The target is a bacterial protein containing a transcription elongation factor GreA/GreB C-terminal domain.

Target sequence: MERKFKMVDKSKVKSAFIKVLEKKREKLRKSVEKTREEAIGAPSSRQTWSDTSRYQSSRLADNIGSLLEETERILNNLRTLRLDRVGEVALGSLVKIEDRLNRDVKYYLVVSIGGGESILVNGQEITMMSVVAPLARALMGEKEGEVINLGDNSFQILEIF

Starting nanobody, numbered sequentially: QVQLVESGGGLVQAGGSLRLSCAASGSISSFQTVGWYRQAPGKQRELVAAIEWDGDINYADSVKGRFTLSRDNAKNTVYLQMNSLKPEDTAVYYCNVYEFKQYWGQGTQVTVSS

Co-folded model of the target and the binder:
């Protein structure tokens, strides 16, 4: 028997994403600290190879730092995301979508940024989909039952929660 | 990769009990969810019980009060205590972990005779 989602369930979904992203943020924070310590730790009097190694570690720390900043932006936007039900696909909608080519059914939480993260809540996998994603652009403003074409594929909106 | 090894299935009379075990590779406490699903012949796989992302345990309505999910973090093992078993509990039971995606064990058969 498939579990039905309600307004309370959307709040639980939002909270689950926040917790997963907070864990990701903490992992990234620790990785930045470790990588920056490695970039600083070698004495500057070492050979060119030592300088190259420090440069490569500094570049890695900057890249991980950028991922950390992105994760923080996603968290901030998610914390302020309004979940009001509006009868059409919008920011904050939880949508049940059927891929009509292969009959896969997927659940998406429509967000401003942060596409691609997934969680499992009550046995149901749910994925964040940013408003800039092609599927999200095709879905915005559409209602339950609508069939949306995207390239050679079509998708049906089964439910909007 | 997560590897899952199930044990404890078997044949039992209605009203009886079984305890399923699932040993996981890696730290069981770090997974987003961990639990059990089951699949009866001709039916879709369904959630039985899971420790959810927030640490709460979610039970299917059909097993509430009869099944208890627990874990032993030191052994990286999760248990499903199944009491007051009914013929409709007959199924293959699968250990499941979610971390980036779902991971499944091979399954263990539980058969409840009337």
């Amino acid at each position: 028997m498939e579990r039905k989602f309600k307004m309370v369930d959307k709040s639980k979904v939002k909270s689950a994403f926040i917790k997963v992203l907070e864990k990701k943020r903490e992992k990234l924070r620790k990785s930045v600290e470790k990588t920056r310590e490695e970039a600083i730790g070698a004495p500057s009097s070492r050979q060119t190879w030592s300088d190259t190694s420090r440069y490569q570690s500094s570049r890695l720390a900057d890249n991980i730092g950028s991922l950390l900043e992105e994760t923080e932006r996603i968290l901030n936007n998610l914390r302020t995301l309004r979940l009001d039900r509006v009868g059409e696909v919008a920011l904050g909608s939880l949508v049940k979508i059927e891929d009509r080519l292969n009959r896969d059914v997927k659940y998406y939480l429509v967000v401003s940024i942060g596409g691609g993260e997934s969680i499992l809540v009550n046995g149901q996998e749910i994925t964040m989909m940013s408003v800039v994603a092609p599927l999200a652009r095709a879905l915005m403003g559409e209602k339950e039952g609508e069939v949306i074409n995207l390239g050679d594929n079509s998708f049906q909106i089964l439910e909007i929660f | 990769q997560v590897q899952l090894v199930e044990s404890g299935g078997g044949l039992v009379q209605a009203g009886g009990s079984l305890r399923l075990s699932c040993a996981a590779s890696g730290s069981i406490s770090s997974f987003q969810t961990v639990g059990w699903y089951r699949q009866a012949p001709g039916k879709q796989r369904e959630l039985v019980a899971a420790i959810e992302w927030d640490g709460d345990i979610n039970y299917a309505d059909s097993v509430k009060g009869r099944f208890t999910l627990s874990r032993d973090n030191a052994k990286n093992t999760v248990y499903l205590q199944m009491n007051s078993l009914k013929p409709e509990d007959t199924a293959v039971y699968y250990c499941n972990v979610y971390e980036f995606k779902q991971y499944w064990g091979q399954g263990t058969q539980v058969t409840v005779s009337s």

Every structure and binding outcome here is a prediction, with no laboratory measurement behind it.

If the starting nanobody acquires W53F in CDR2, which way does binding move?

Prediction: Upward, most likely. Both rings rest against target helix residues K12, S15, A16 and K19. The contacts do not explain the gain, though the smaller phenyl ring may fit more comfortably. This mutant becomes the template, the design on which the next replacement is made.

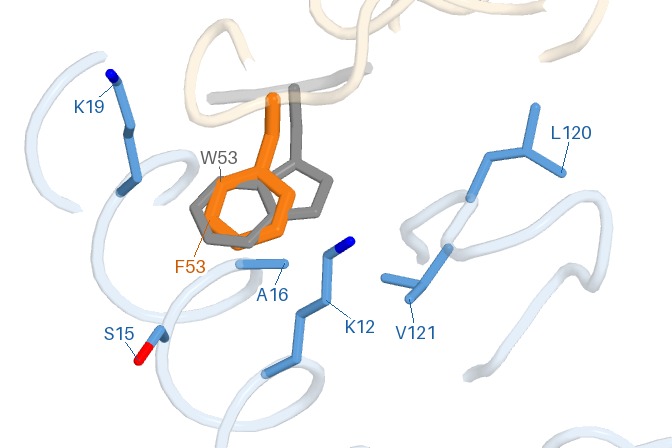
W53F (old side chain gray, new orange) beside target K12, S15, A16 and K19 (blue). In every panel, a dashed line is a polar contact in that particular model; the text counts only contacts that most of the models share.

Gain, loss or no change from F100G in CDR3?

Prediction: Gain. Phenylalanine only grazes target E117, and glycine only grazes target E125. Shedding a bulky, little-used ring may let the loop settle closer to the target. The template takes on G100.

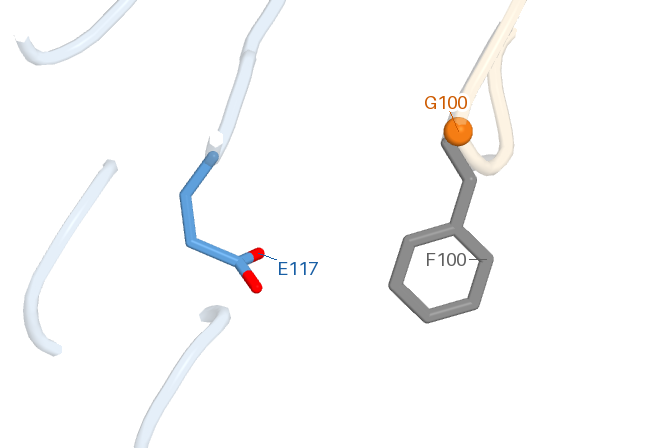
F100G beside target E117.

True or false: S30N in CDR1 strengthens predicted binding.

Prediction: False; binding is essentially unchanged. Both residues hydrogen-bond to target K23 through their backbone, which probably makes the side chain secondary. The template keeps S30.

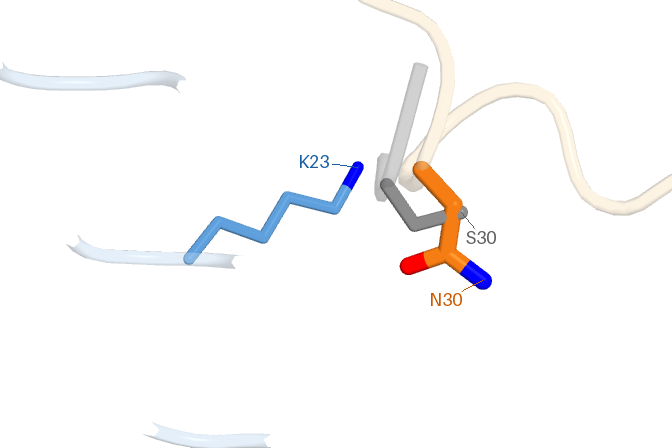
S30N beside target K23.

Suppose the template acquires E99W in CDR3. Where does binding go?

Prediction: Downward, most likely. Glutamate lightly touches target K23, whereas tryptophan finds no lasting contact. Binder Q102 gains packing on target L120, but binder S30 loses its bond to K23. An acid presumably suits this lysine-rich helix better, and E99 stays.

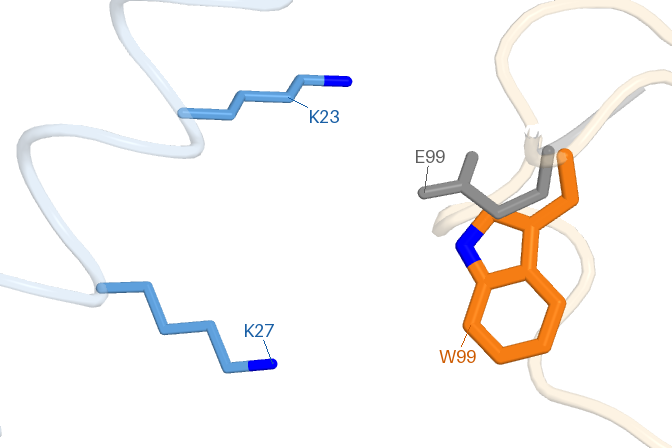
E99W beside target K23 and K27.

Does E52T in CDR2 bring a gain, a loss or no change?

Prediction: Loss. Glutamate hydrogen-bonds to the backbone of target N122, which threonine seems too short to reach. Binder D54 and D56 gain salt bridges with target K19, but binder F53 leaves target S15, A16 and V121 while picking up K23. The template retains E52.

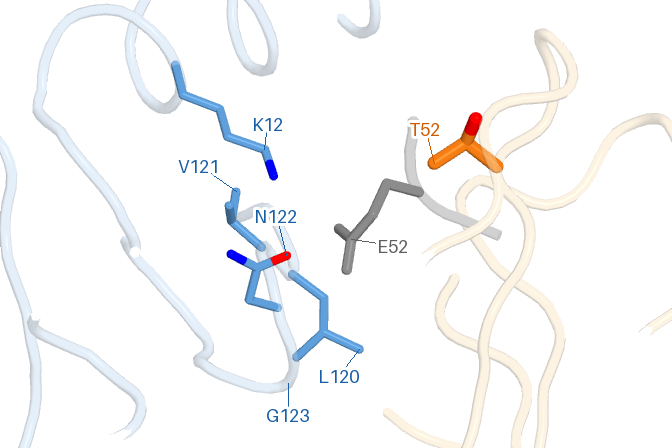
E52T beside target L120, V121, N122 and G123.

True or false: E52K improves modelled binding.

Prediction: False; binding gets much weaker. No reliable bound arrangement emerges, so there are no new contacts to compare. Lysine cannot accept a hydrogen bond as glutamate does, and target K12 nearby may repel it. E52 stays again.

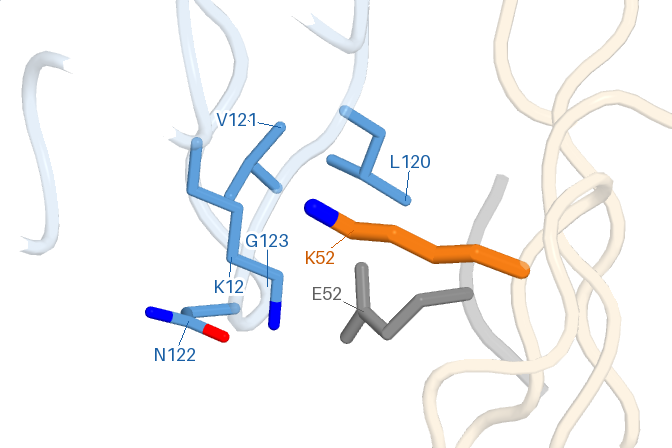
E52K, with the mutant laid onto the template's pose, near target K12 and N122.

With Y98M in CDR3, which direction does binding take?

Prediction: Upward, most likely. Methionine keeps tyrosine's packing on target strand residues S118, I119 and L120 but gives up its hydrogen bond to target E125. Binder Q102 now bonds to E125 and packs on L120. A flexible, nonpolar chain may follow the strand better than a rigid ring. M98 joins the template.

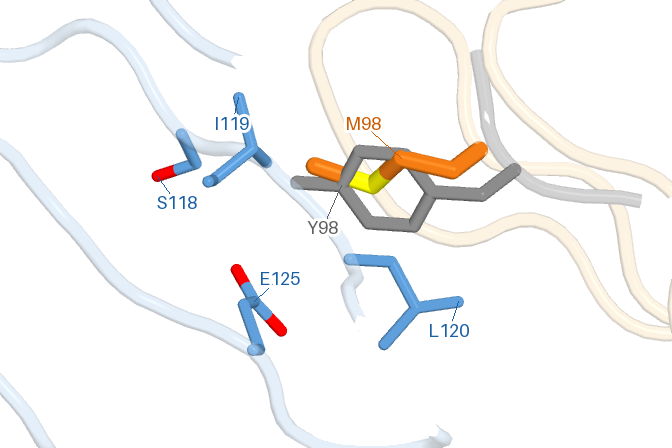
Y98M beside target S118, I119, L120 and E125.

Gain, loss or no change from Q32L in CDR1?

Prediction: Gain. Glutamine lies against target V20 and I119 and hydrogen-bonds to the L120 backbone, while leucine lies against target K19 and V20. Binder L47 and E52 gain packing on L120, and E52 also on V121, although binder Y37, F53 and N58 lose contacts. Leucine plausibly suits the greasy patch formed by valine and the lysine's carbon chain. L32 is carried forward.

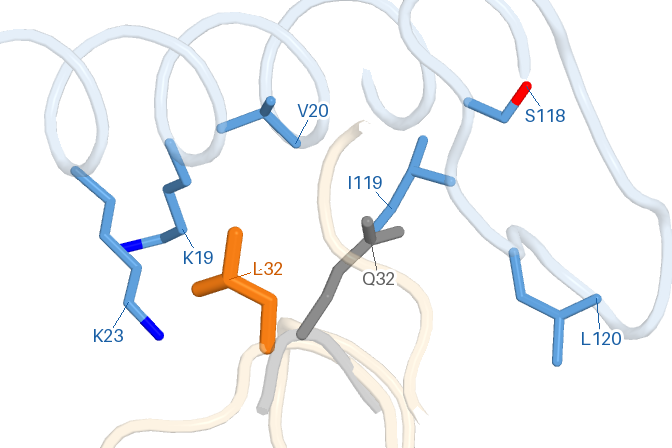
Q32L beside target K19, V20, I119 and L120.

True or false: G100A tightens predicted binding.

Prediction: False; binding gets much weaker. In the current template, G100 forms a backbone-to-backbone hydrogen bond with target S118. Alanine touches target K27 instead, the nanobody shifts, and binder T33, L47 and E52 lose hold of target L120. Since phenylalanine also trails glycine, this spot may need glycine's small size or backbone freedom. G100 remains.

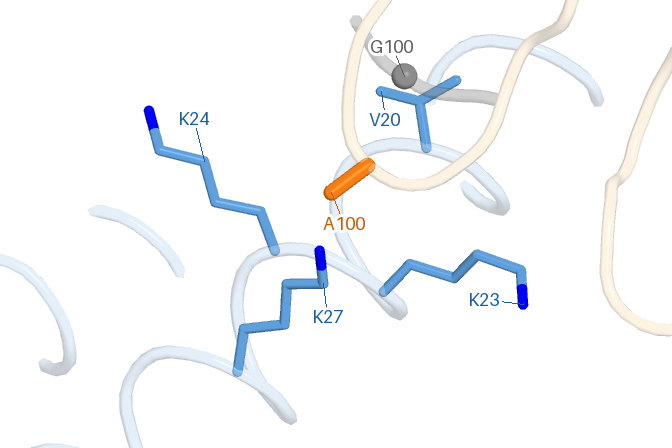
G100A, with the template laid onto the mutant's pose, near target V20, K23, K24 and K27.

If the template acquires F53E, where does binding head?

Prediction: Sharply downward. Glutamate forms a salt bridge with target K19 but, of the ring's packing partners, keeps only A16. Binder L32, E52 and M98 also lose contacts. A charge pair apparently cannot replace broad nonpolar cover of the helix, so F53 stays.

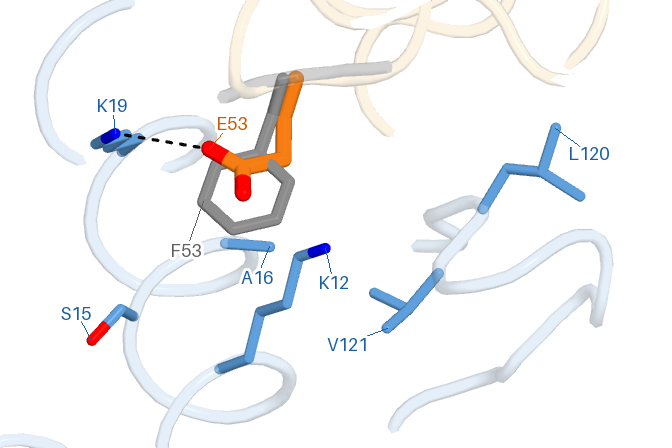
F53E beside target K12, S15, A16 and K19.

Is A50V in CDR2 a gain, a loss or neither?

Prediction: A large loss. Alanine just brushes target L120. Valine packs against it, but binder L47 and E52 no longer do, which suggests that the extra bulk crowds out its neighbours. New contacts with target K12 and K23 do not compensate, and the template keeps A50.

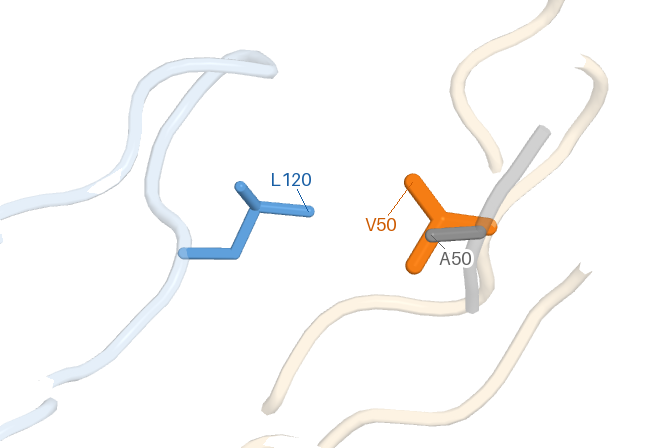
A50V beside target L120.

True or false: L32V raises predicted affinity.

Prediction: False; binding gets weaker. Valine keeps target V20 but trades K19 for K23. Binder F53 gains a backbone hydrogen bond to K19, while binder M98 loses target S118. Leucine's longer reach seems to matter, and L32 remains.

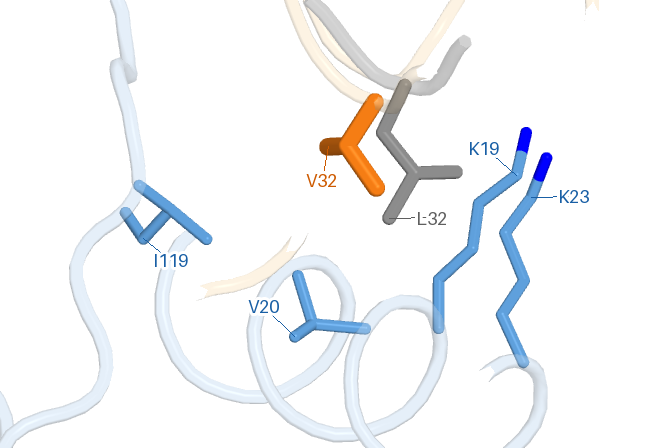
L32V beside target K19, V20 and K23.

Give the template F31Y in CDR1, and which way does binding move?

Prediction: Probably nowhere; it stays flat. Either ring only skims target K23, so the added hydroxyl seems to have little to do. A new salt bridge between binder D56 and target K12 brings no clear benefit. F31 stays.

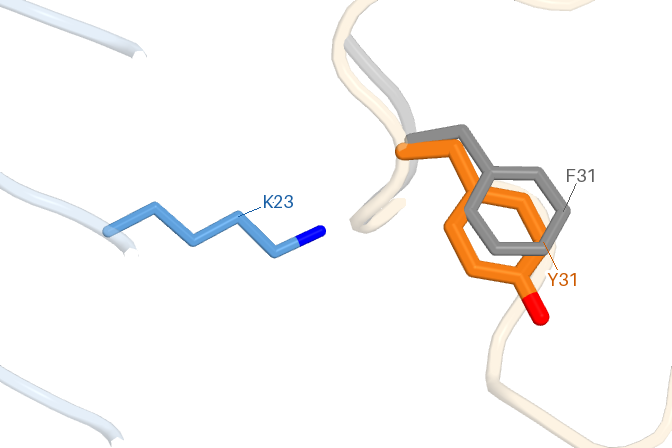
F31Y beside target K23.

Gain, loss or no change from D54N in CDR2?

Prediction: A large loss. Aspartate forms a salt bridge with target K12, while asparagine, similar in shape but neutral, holds no stable contact. The nanobody repositions, binder L32 leaves target K19 and V20, and binder S30 loses its bond to target K23. The charge probably anchors this edge of the interface, and D54 is retained.

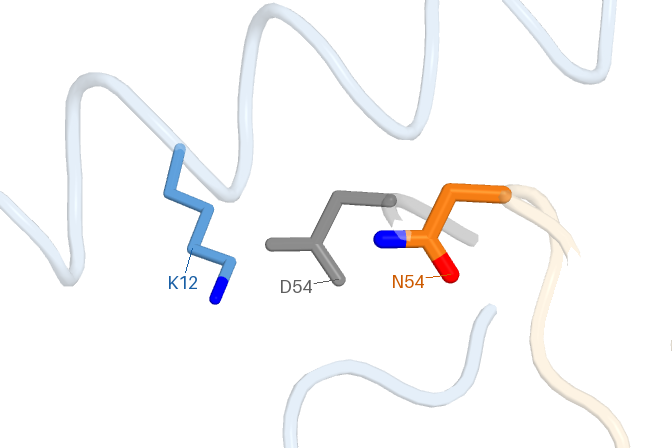
D54N beside target K12.

True or false: M98Y, restoring the original residue, strengthens modelled binding.

Prediction: False; binding gets much weaker. Tyrosine packs on target I119 and L120 and hydrogen-bonds to the S118 backbone, but lacks methionine's contact with E125. The binding pose changes, pulling binder L47 and E52 off L120. The ring may fit even less well now that L32 is present. The template keeps M98.

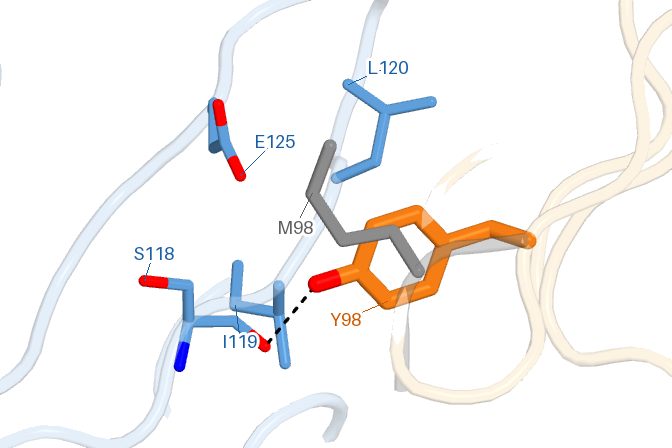
M98Y beside target S118, I119, L120 and E125.

If the template acquires F53Y, which direction does binding go?

Prediction: Downward, most likely. Tyrosine still covers target K12, A16 and K19 and adds a hydrogen bond to the K12 backbone, but loses S15. Accommodating the hydroxyl may nudge the ring out of its best position. F53 stays.

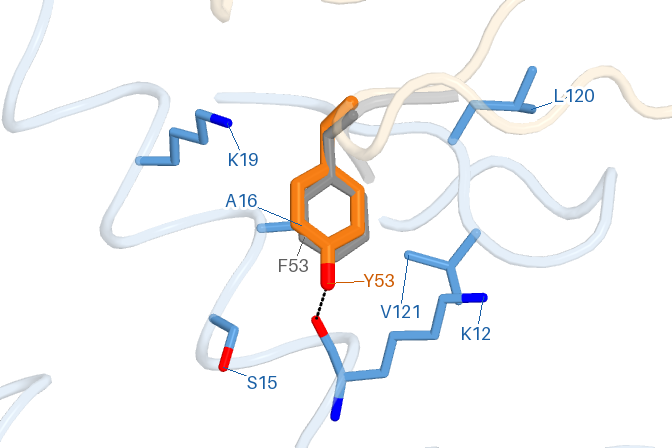
F53Y beside target K12, S15, A16 and K19.

The best design carries Q32L/W53F/Y98M/F100G and is predicted to bind far better than the starting nanobody, with a confidently modelled interface.

Final sequence: QVQLVESGGGLVQAGGSLRLSCAASGSISSFLTVGWYRQAPGKQRELVAAIEFDGDINYADSVKGRFTLSRDNAKNTVYLQMNSLKPEDTAVYYCNVMEGKQYWGQGTQVTVSS

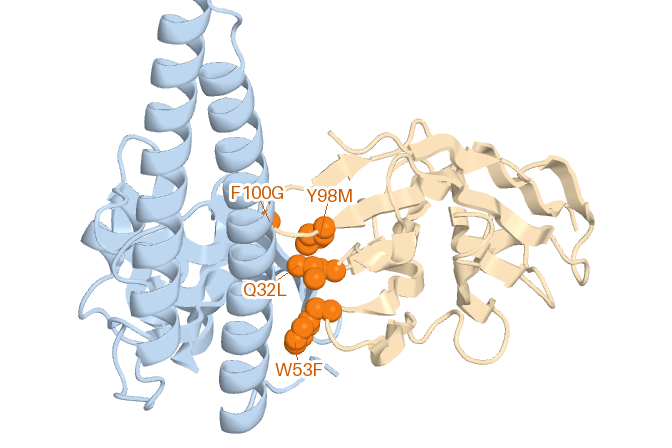
The final complex, with the target pale blue, the nanobody pale orange and the replaced side chains as orange spheres.

The predictions favor a binder that grips both the target's lysine-rich helix and its S118 to E125 stretch. On the helix, they favor nonpolar side chains of the right size: binder F53 over target K12, S15, A16 and K19, and binder L32 against K19 and V20. Acids flank these, with binder D54 pairing with target K12 and, in the final model, binder E99 with target K23 and K27.

Along the other stretch, they favor flexible M98 over target S118 to L120, G100 for the backbone bond to S118, and E52 for bonds to the N122 and G123 backbone. Binder T33 and L47 help surround target L120, and position 50 does better small. Positions 30 and 31 tolerate the conservative replacements tried.

The changes to avoid are removing the acids at 52, 54 or 99, adding a side chain at 100 or bulk at 50, shortening L32, and placing tyrosine at 98 or a polar group at 53. A new hydrogen bond or salt bridge does not rescue predicted binding when the surrounding packing is lost.